Target, the arsenite efflux transporter metallochaperone ArsD from Jeotgalibacillus: MKKIQIFDPAMCCSTGVCGTSFDPDLPRVASVVSFLKQKNYPIERFNLTSEPHRFVENKTVQEALAKNPEGLPFTLVEGVIVQEGTYLSNQAFSEVTGIAADQFPSAGDAPKQKIRLSIQ

Starting design, a 77-residue minibinder: DNDDDLEELIRAFKRAVRMLIRAAKNNGSVEEAYEKALKKLEEEEEGKGGDKKRLVLLLLRLAYRAAKKYAKKKEKN

The predicted pose of the binder on its target:
Amino acid sequence: MKKIQIFDPAMCCSTGVCGTSFDPDLPRVASVVSFLKQKNYPIERFNLTSEPHRFVENKTVQEALAKNPEGLPFTLVEGVIVQEGTYLSNQAFSEVTGIAADQFPSAGDAPKQKIRLSIQ
Amino acid sequence: DNDDDLEELIRAFKRAVRMLIRAAKNNGSVEEAYEKALKKLEEEEEGKGGDKKRLVLLLLRLAYRAAKKYAKKKEKN
């Protein structure tokens, strides 16, 4: 199984809010990570605020941050950065994991979050 | 450097980030919190972990930028 590591920027919460902006990828990725962990797939997710030592100890992440300090989030597969600045799609997660794409949650089981149109 | 120096840098970083987050969430000055945190970290870790210290300082700057963005957007609502 190919190990996946996700390195999030500071102040991004798992509920899909990064600061005051809504990012629909955040709840989707949170659902995917939860799903993969439930299947005992080797996936880890680190936030700069909570786990800074993981950023410091990873030389690939160190070098990427030195070149582009605004490059977060990073996604690593087997220690190699495969995505910068945004998150993998469910199709890409399927290709990396070998798990069929239709098994992946779209944004979790919660309702589609009526918030779609009216962010006020 | 050895693991003890890195652990100290990480603890100092976490303290600094908490100051930033508290300022951002409580309508305090994020800039003042960053200046205090940066000064404190540089004093506490003087002469330790050169390359690791530089990386921790970079991470603190990134956390500062995120906290500042959070505070600005909160003011506009």
């Amino acid at each position: 199984m190919k190990k996946i590591q996700i390195f999030d920027p500071a102040m991004c919460c798992s509920t899909g809010v990064c600061g005051t902006s809504f990012d629909p990828d955040l709840p989707r990725v949170a659902s995917v990570v939860s799903f993969l962990k439930q299947k005992n797939y080797p996936i880890e997710r680190f936030n700069l605020t909570s786990e800074p030592h993981r950023f410091v100890e990873n030389k690939t992440v160190q070098e990427a941050l030195a070149k582009n300090p605004e490059g977060l989030p990073f996604t690593l597969v087997e220690g190699v950065i495969v995505q910068e600045g945004t998150y993998l799609s469910n199709q890409a997660f399927s290709e990396v994991t070998g798990i069929a794409a239709d098994q992946f949650p779209s944004a979790g089981d919660a309702p589609k979050q009526k918030i779609r149109l009216s962010i006020q | 450097d050895n693991d003890d120096d890195l652990e100290e840098l990480i603890r100092a970083f976490k303290r600094a980030v908490r100051m930033l987050i508290r300022a951002a969430k409580n309508n305090g000055s994020v800039e003042e919190a960053y200046e205090k945190a940066l000064k404190k970290l540089e004093e506490e870790e003087e002469g330790k972990g050169g390359d690791k210290k530089r990386l921790v300082l970079l991470l603190l700057r990134l956390a500062y930028r995120a906290a500042k963005k959070y505070a600005k957007k909160k003011e506009k609502n």

The site combined a helical surface of the target, including P52, H53, V56, Q62 and L65, with loops carrying A10, M11, G19, T20, L48, P69 and E70. Binder helix 1 laid L6, I10, F13 and K14 along the stretch from target L48 to V56. On binder helix 3, L55, L58, L59 and L62 formed a hydrophobic strip, R65 paired with target E70, and A66, Y70 and K73 met the loops between target A10 and T20. Every structure here was predicted, and every binding outcome was computed from the modelled interface, not measured.

## Mutant 1

L6Y/A63I/Y70L scored about level with the starting design, which remained the current lead. Y6 lay against target V56 as leucine had, and I63 gained packing on target L48. However, L70 only grazed target M11, where tyrosine had covered both M11 and G19, and binder I10 lost target P52. The gains and losses may have cancelled.

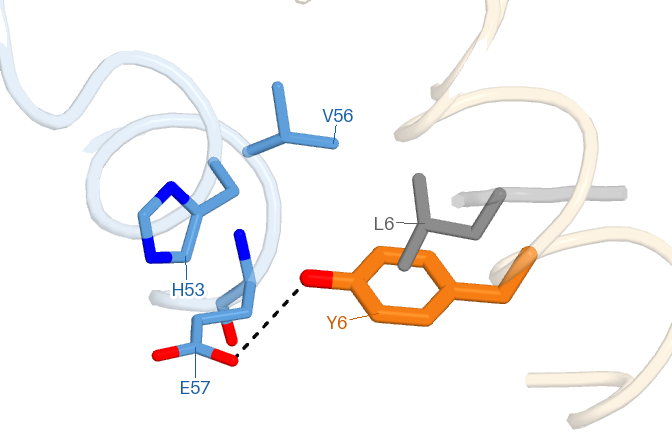
L6Y beside target H53, V56 and E57, with the old side chain gray, the new one orange and target residues blue. Dashes in these pictures mark polar contacts in a single prediction; some don't hold up in repeat predictions, and the text doesn't count them.

## Mutant 2

L55E/V56A scored far below the current lead and gave no reliable model of the complex. Binder L55 had rested on target V56 and Q62, while binder V56 had made only glancing contact. A carboxylate beside the target's valine would be costly to strip of water, making L55E the likelier cause, though the two mutations were not separated.

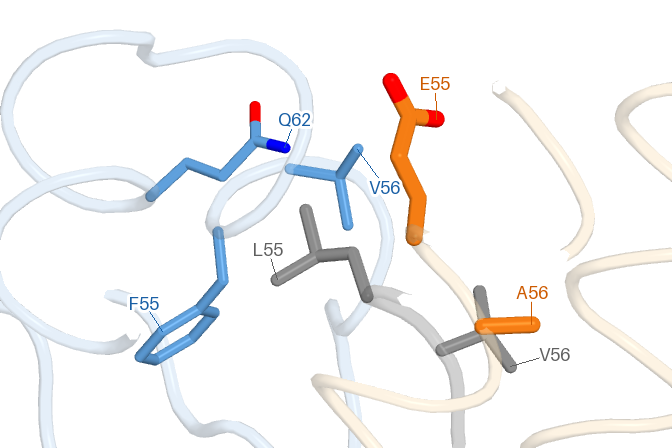
L55E and V56A with target F55, V56 and Q62.

## Mutant 3

I10L/K14P/L55R/L59F was a much poorer predicted binder, with no dependable pose. All four original residues had touched the target: I10 at P52 and H53, K14 at P52, L55 at V56 and Q62, and L59 at L48. Proline could have disrupted helix 1, and arginine and phenylalanine could have crowded the face of helix 3.

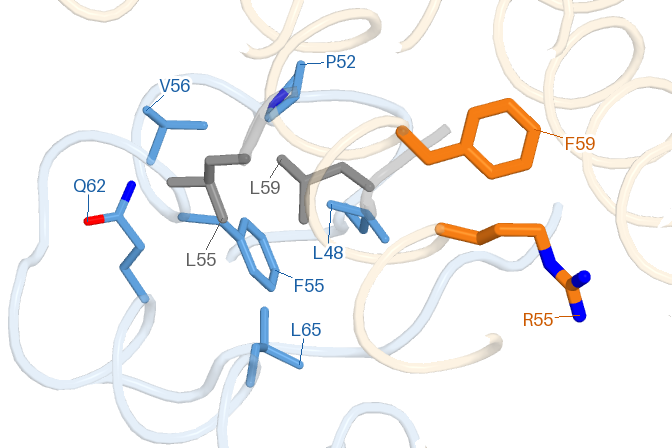
L59F and L55R with target L48, P52, F55, V56, Q62 and L65.

## Mutant 4

I10L/L59I/A66V also fell far below the current lead, and its placement was uncertain. The mutations preserved hydrophobicity but altered the shapes presented to target P52 and H53, L48, and A10 and M11, respectively. Isoleucine and valine branch at the β-carbon, putting bulk close to the backbone, and helix 3 may have lacked room for this at 59 or 66.

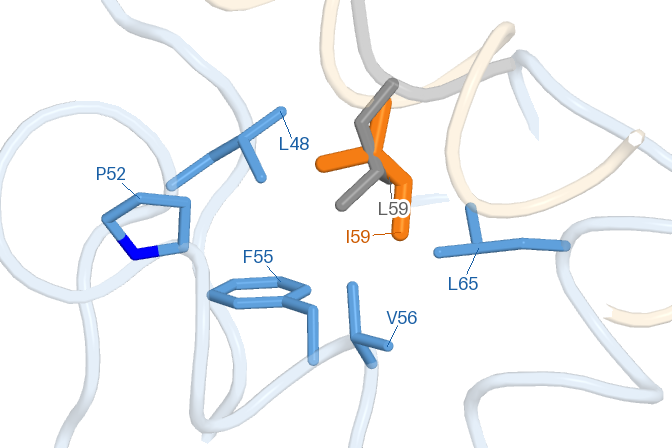
L59I with target L48, P52, F55, V56 and L65.

## Mutant 5

With I10F/K14A/L59V/Y70I, predicted binding dropped sharply and no convincing complex emerged. A large ring replaced the isoleucine on target P52 and H53, while shorter side chains replaced those reaching target P52, L48 and M11. Crowding in one place and gaps in others offered a plausible explanation.

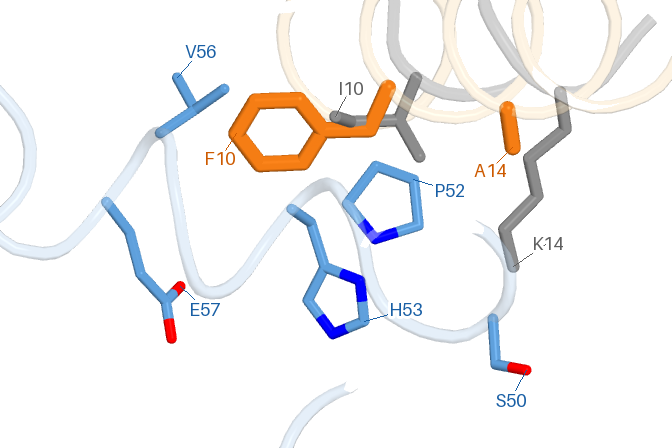
I10F and K14A with target S50, P52, H53, V56 and E57.

## Mutant 6

V17L/L58Y/A63G/A67N scored below the current lead, without a trustworthy pose. Only L58 had made substantial contact, against target L65 and P69; the other three had brushed target T49, A10 and M11. Tyrosine may have fitted the leucine's place badly, and glycine and asparagine both support a helix less well than alanine.

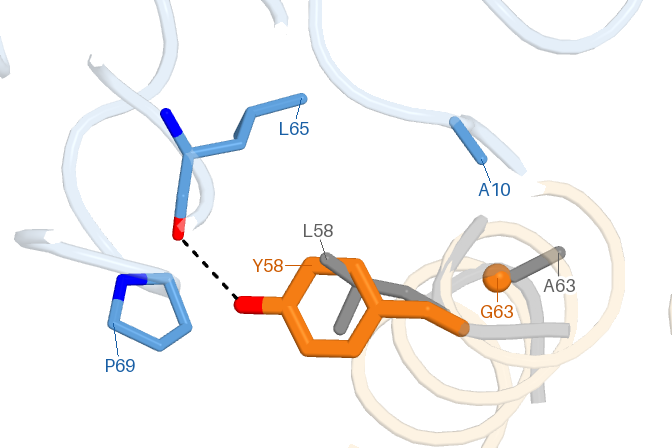
L58Y and A63G with target A10, L65 and P69.

## Mutant 7

F13K/L62V/A67G proved a far poorer predicted binder and could not be placed with confidence. F13K exchanged the ring lying on target L48 and P52 for a charged chain, and L62V shortened the residue on target P69. Lost hydrophobic cover probably mattered, although glycine at 67, near target M11, might also have loosened the helix.

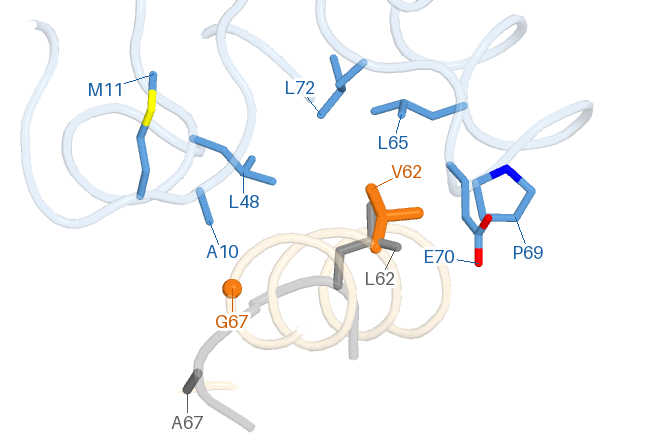
L62V and A67G with target A10, M11, L48, L65, P69, E70 and L72.

## Mutant 8

L58A/L59A scored far below the current lead, leaving the binding mode unresolved. The two leucines had covered target L65, P69 and L48, which methyl groups could hardly reach. Since alanine suits a helix and adds neither bulk nor charge, the result suggested that the interface needed nonpolar volume at one or both positions.

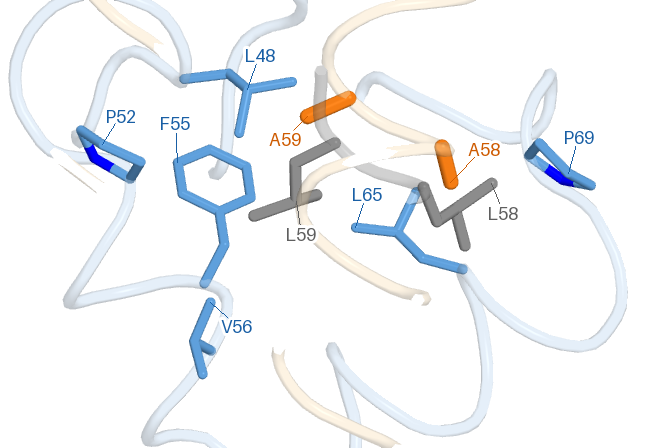
L59A and L58A with target L48, P52, F55, V56, L65 and P69.

## Mutant 9

E7D/A24L/L55T scored above the starting design and became the current lead. T55 kept the leucine's packing on target V56 and Q62 and added a hydrogen bond to Q62. Threonine, with a methyl and a hydroxyl, seemed well matched to this half-polar spot. The backbone of binder D51 also bonded to target Q62, while binder F13 gained target T49 and binder L59 gained target P52. Neither position 7 nor 24 had a consistent target contact, but indirect contributions could not be excluded.

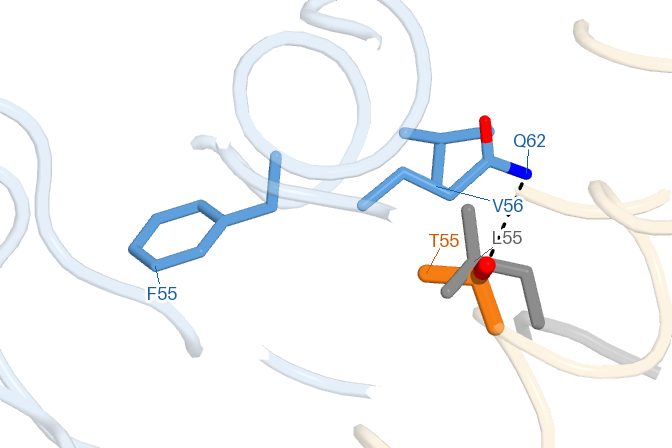
L55T with target F55, V56 and Q62.

## Mutant 10

D51L/V56M/L58W was a far poorer predicted binder than the new lead, and its pose shifted. Position 51 lost its backbone hydrogen bond to target Q62, M56 only skimmed target P52 and V56, and W58 lay on target Q62 and L65 instead of L65 and P69. Binder I21 and L62 found new contacts, but binder L6 and K52 left target V56, and binder F13 left target T49. The bulky indole may have pushed the helices out of register.

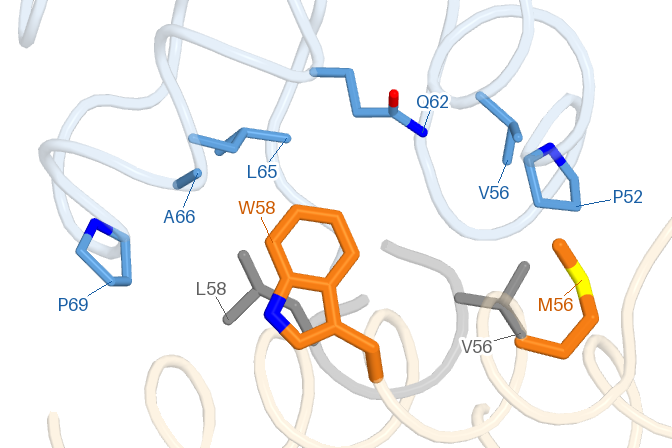
L58W and V56M with target P52, V56, Q62, L65, A66 and P69.

## Mutant 11

A63Q/A67F scored far above the current lead and replaced it. Alanine at 63 had scarcely reached target A10 and T49, whereas glutamine packed against T49 and hydrogen-bonded to it. An amide on a flexible arm suited this polar loop residue and was the most visible source of the gain, though it was not tested alone. F67 made light contact with target M11, and binder F13 gave up target T49.

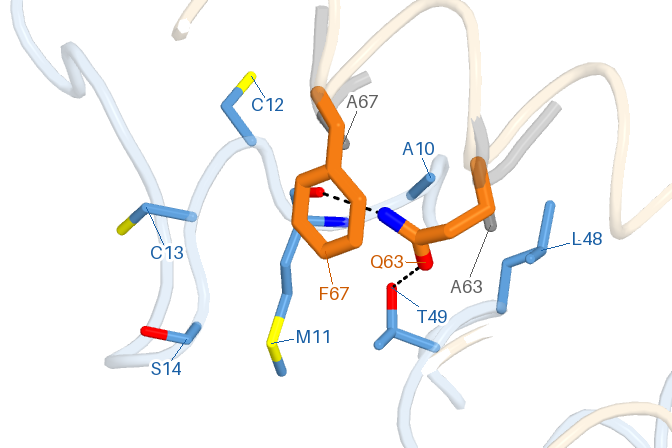
A63Q and A67F with target A10, M11, C12, C13, S14, L48 and T49.

## Mutant 12

K53V/T55V/R65K was a poorer predicted binder than the current lead. Valine, nearly the shape of threonine, still packed on target V56 and Q62 but could not form the hydrogen bond. K65 retained the salt bridge to target E70, position 53 stayed off the interface, and binder K14 picked up target P52. The missing hydroxyl was one candidate cause; another was the replacement of two helix-friendly or polar residues by valines in the same turn.

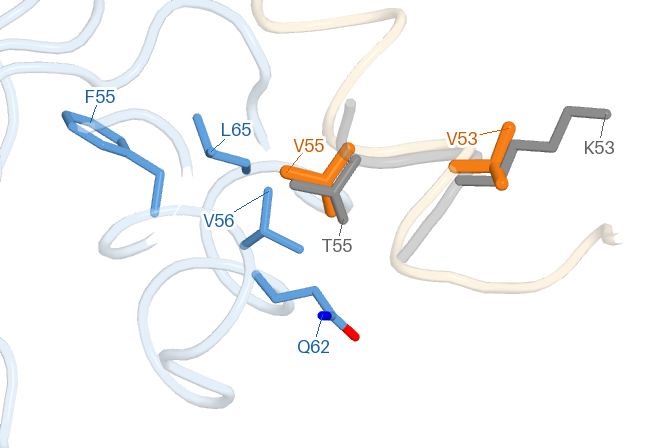
T55V and K53V with target F55, V56, Q62 and L65.

## Mutant 13

I10T/L59E/R61D fell far below the current lead and yielded no credible pose. Binder L59 had by now been nestled among target L48, P52 and F55, a nonpolar patch offering a carboxylate no partner. I10T also brought a hydroxyl toward target P52 and H53, while R61 had only grazed target P69. Burial of polar groups was a likely penalty.

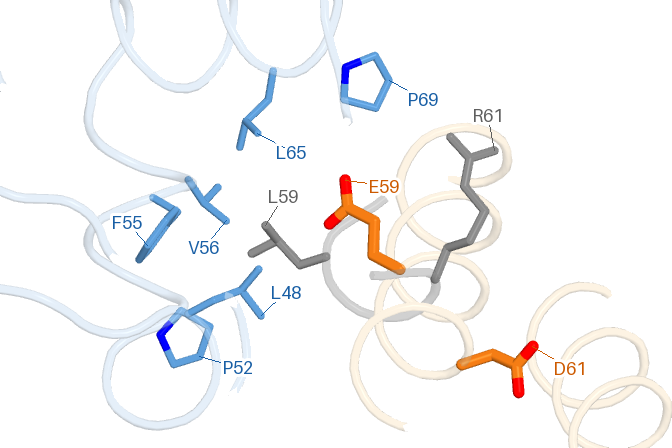
L59E and R61D, laid onto the current lead's pose, with target L48, P52, F55, V56, L65 and P69.

## Mutant 14

For F13Y/T55F/F67R/K73R, predicted binding was much poorer and the docking unreliable. T55F put a large ring where a small side chain had bonded to target Q62. F13Y added a hydroxyl to the ring on target P52, and F67R placed a charge near target M11. Any of these could have hurt, whereas K73 had had no regular contact to lose.

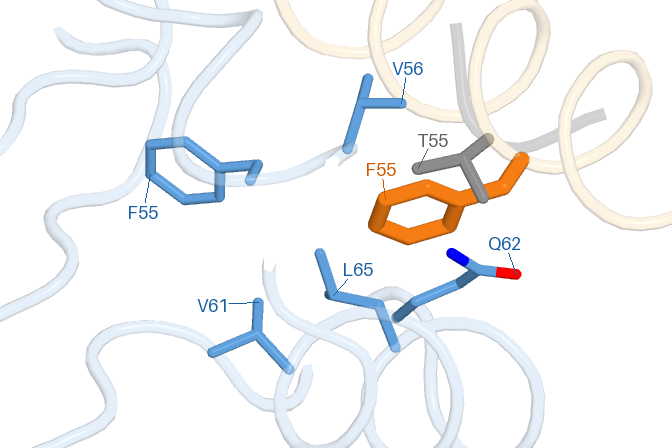
T55F with target F55, V56, V61, Q62 and L65.

## Mutant 15

T55D/R65E scored below the current lead. D55 still lay against target V56 and Q62 but made no hydrogen bond. E65 lost the salt bridge to target E70, as expected of two like charges, and contact with target P69 passed from binder L58 to L62. The loss of two polar links plausibly explained the decline.

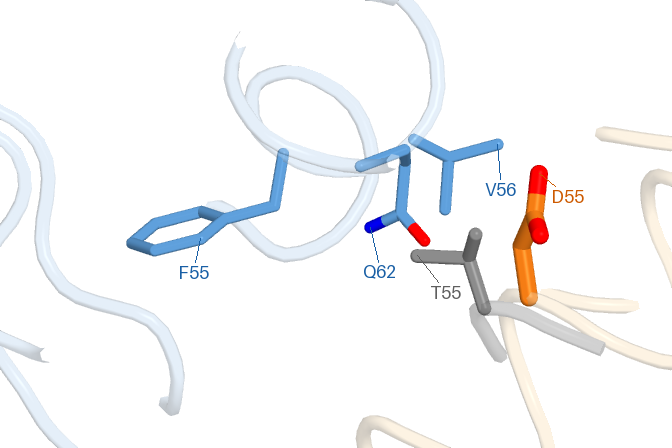
T55D with target F55, V56 and Q62.

## Mutant 16

I10S/L59I/Q63V/K69V was a far poorer predicted binder, with no well-defined complex. Serine offered little surface to target P52 and H53, isoleucine again put a β-branch against the target L48 patch, and valine could not reproduce the bond from Q63 to target T49. K69 had made no lasting contact, so the other three mutations were the stronger suspects.

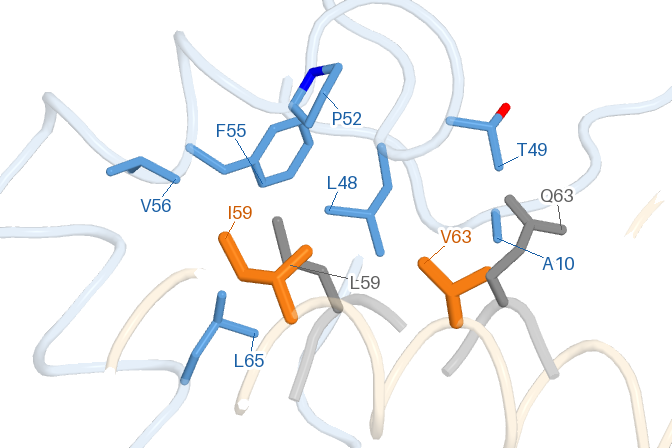
L59I and Q63V with target A10, L48, T49, P52, F55, V56 and L65.

## Mutant 17

I10V/I21R/L59M/Y70A scored above the current lead and was carried forward. M59 kept target L48, P52 and F55 and also reached V56, suggesting that a long, unbranched chain could follow this surface closely. V10 likewise added target V56 to P52 and H53. A70 met target C12 where tyrosine had met C18, and R21 brushed target T49.

Binder L6, K14 and V56 gained packing on target E57, P52 and V56, respectively. Binder T55 lost both target V56 and its hydrogen bond to Q62, so that bond was dispensable in this setting. The gain may have come from a closer overall fit, with no single mutation isolated.

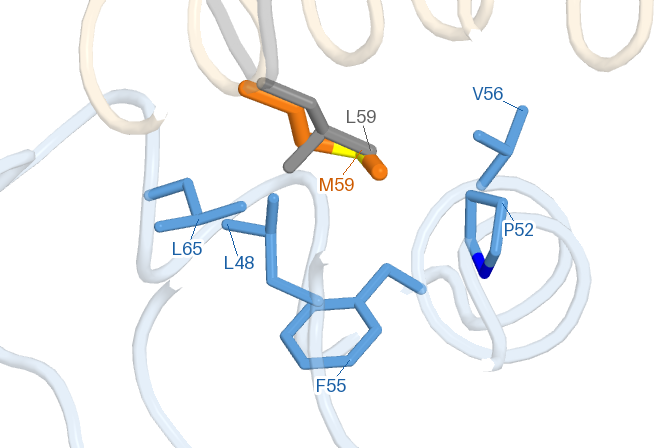
L59M with target L48, P52, F55, V56 and L65.

## Mutant 18

L6I/K73A/K74R left predicted binding essentially unchanged, and the current lead was kept. I6 covered target H53, V56 and E57 just as leucine had. Position 73 traded slight contact with target G19 and T20 for slight contact with C18, and 74 stayed clear of the target. Binder A70 lost target C12 at no evident net cost.

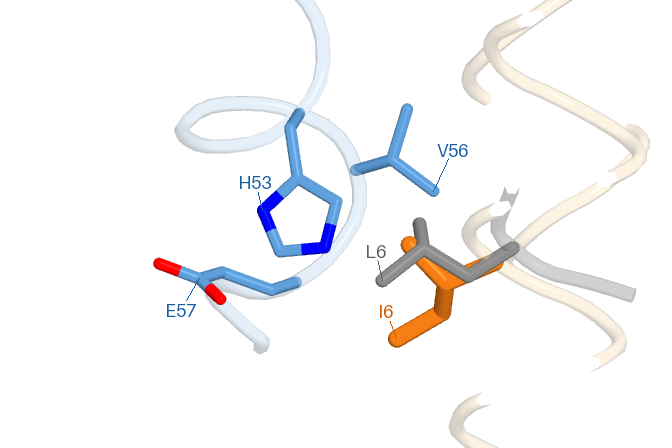
L6I with target H53, V56 and E57.

## Mutant 19

K52Y/Q63L/R65L scored below the current lead. Y52 preserved the contact with target V56. Q63, however, had been hydrogen-bonding to both target T49 and the backbone of M11, and leucine only skimmed target A10, L48 and T49. Binder L65 lost the salt bridge to target E70, and binder L62 came away from target L48. Nonpolar side chains appeared to be poor substitutes at one or both of these polar contacts.

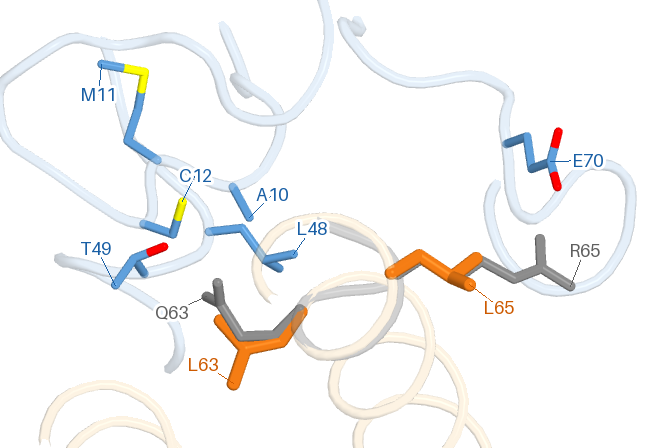
Q63L and R65L with target A10, M11, C12, L48, T49 and E70.

## The design and its target

The best design overall was mutant 17, which combined E7D/A24L/L55T, A63Q/A67F and I10V/I21R/L59M/Y70A. It scored far above the starting design, and its interface was predicted with confidence.

Final sequence: DNDDDLDELVRAFKRAVRMLRRALKNNGSVEEAYEKALKKLEEEEEGKGGDKKRTVLLMLRLQYRAFKKAAKKKEKN

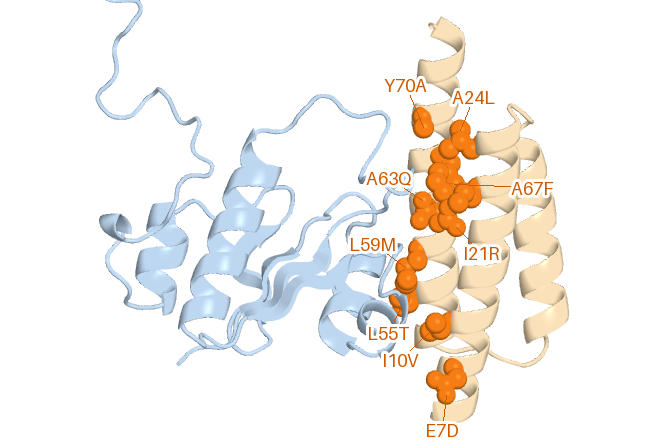
The final complex, with the target pale blue, the binder pale orange and side chains that differ from the start as orange spheres.

The predictions favored a closely fitted hydrophobic center on target L48, P52, F55 and V56. It was served by methionine or leucine at binder position 59, valine or isoleucine at 10, and phenylalanine at 13, with leucine at 62 alongside and leucine at 58 covering target L65, A66 and P69. Around this center, they favored a compact, uncharged threonine at 55 against target Q62, glutamine at 63 bonding to target T49 and the M11 backbone, and a positive charge at 65, arginine in the best design, opposite target E70. Binder A66, F67 and A70 gathered around target C12, while binder positions 6, 70 and 73 appeared more tolerant.

The choices to avoid were those found in poorer predicted binders: charged, aromatic, β-branched or very small residues at 59; leucine, a ring or a polar residue at 10; rings or alanine at 58; charge or a ring at 55; and loss of the amide at 63 or the positive charge at 65. Because mutations always came in groups, these preferences remained inferences from recurring patterns.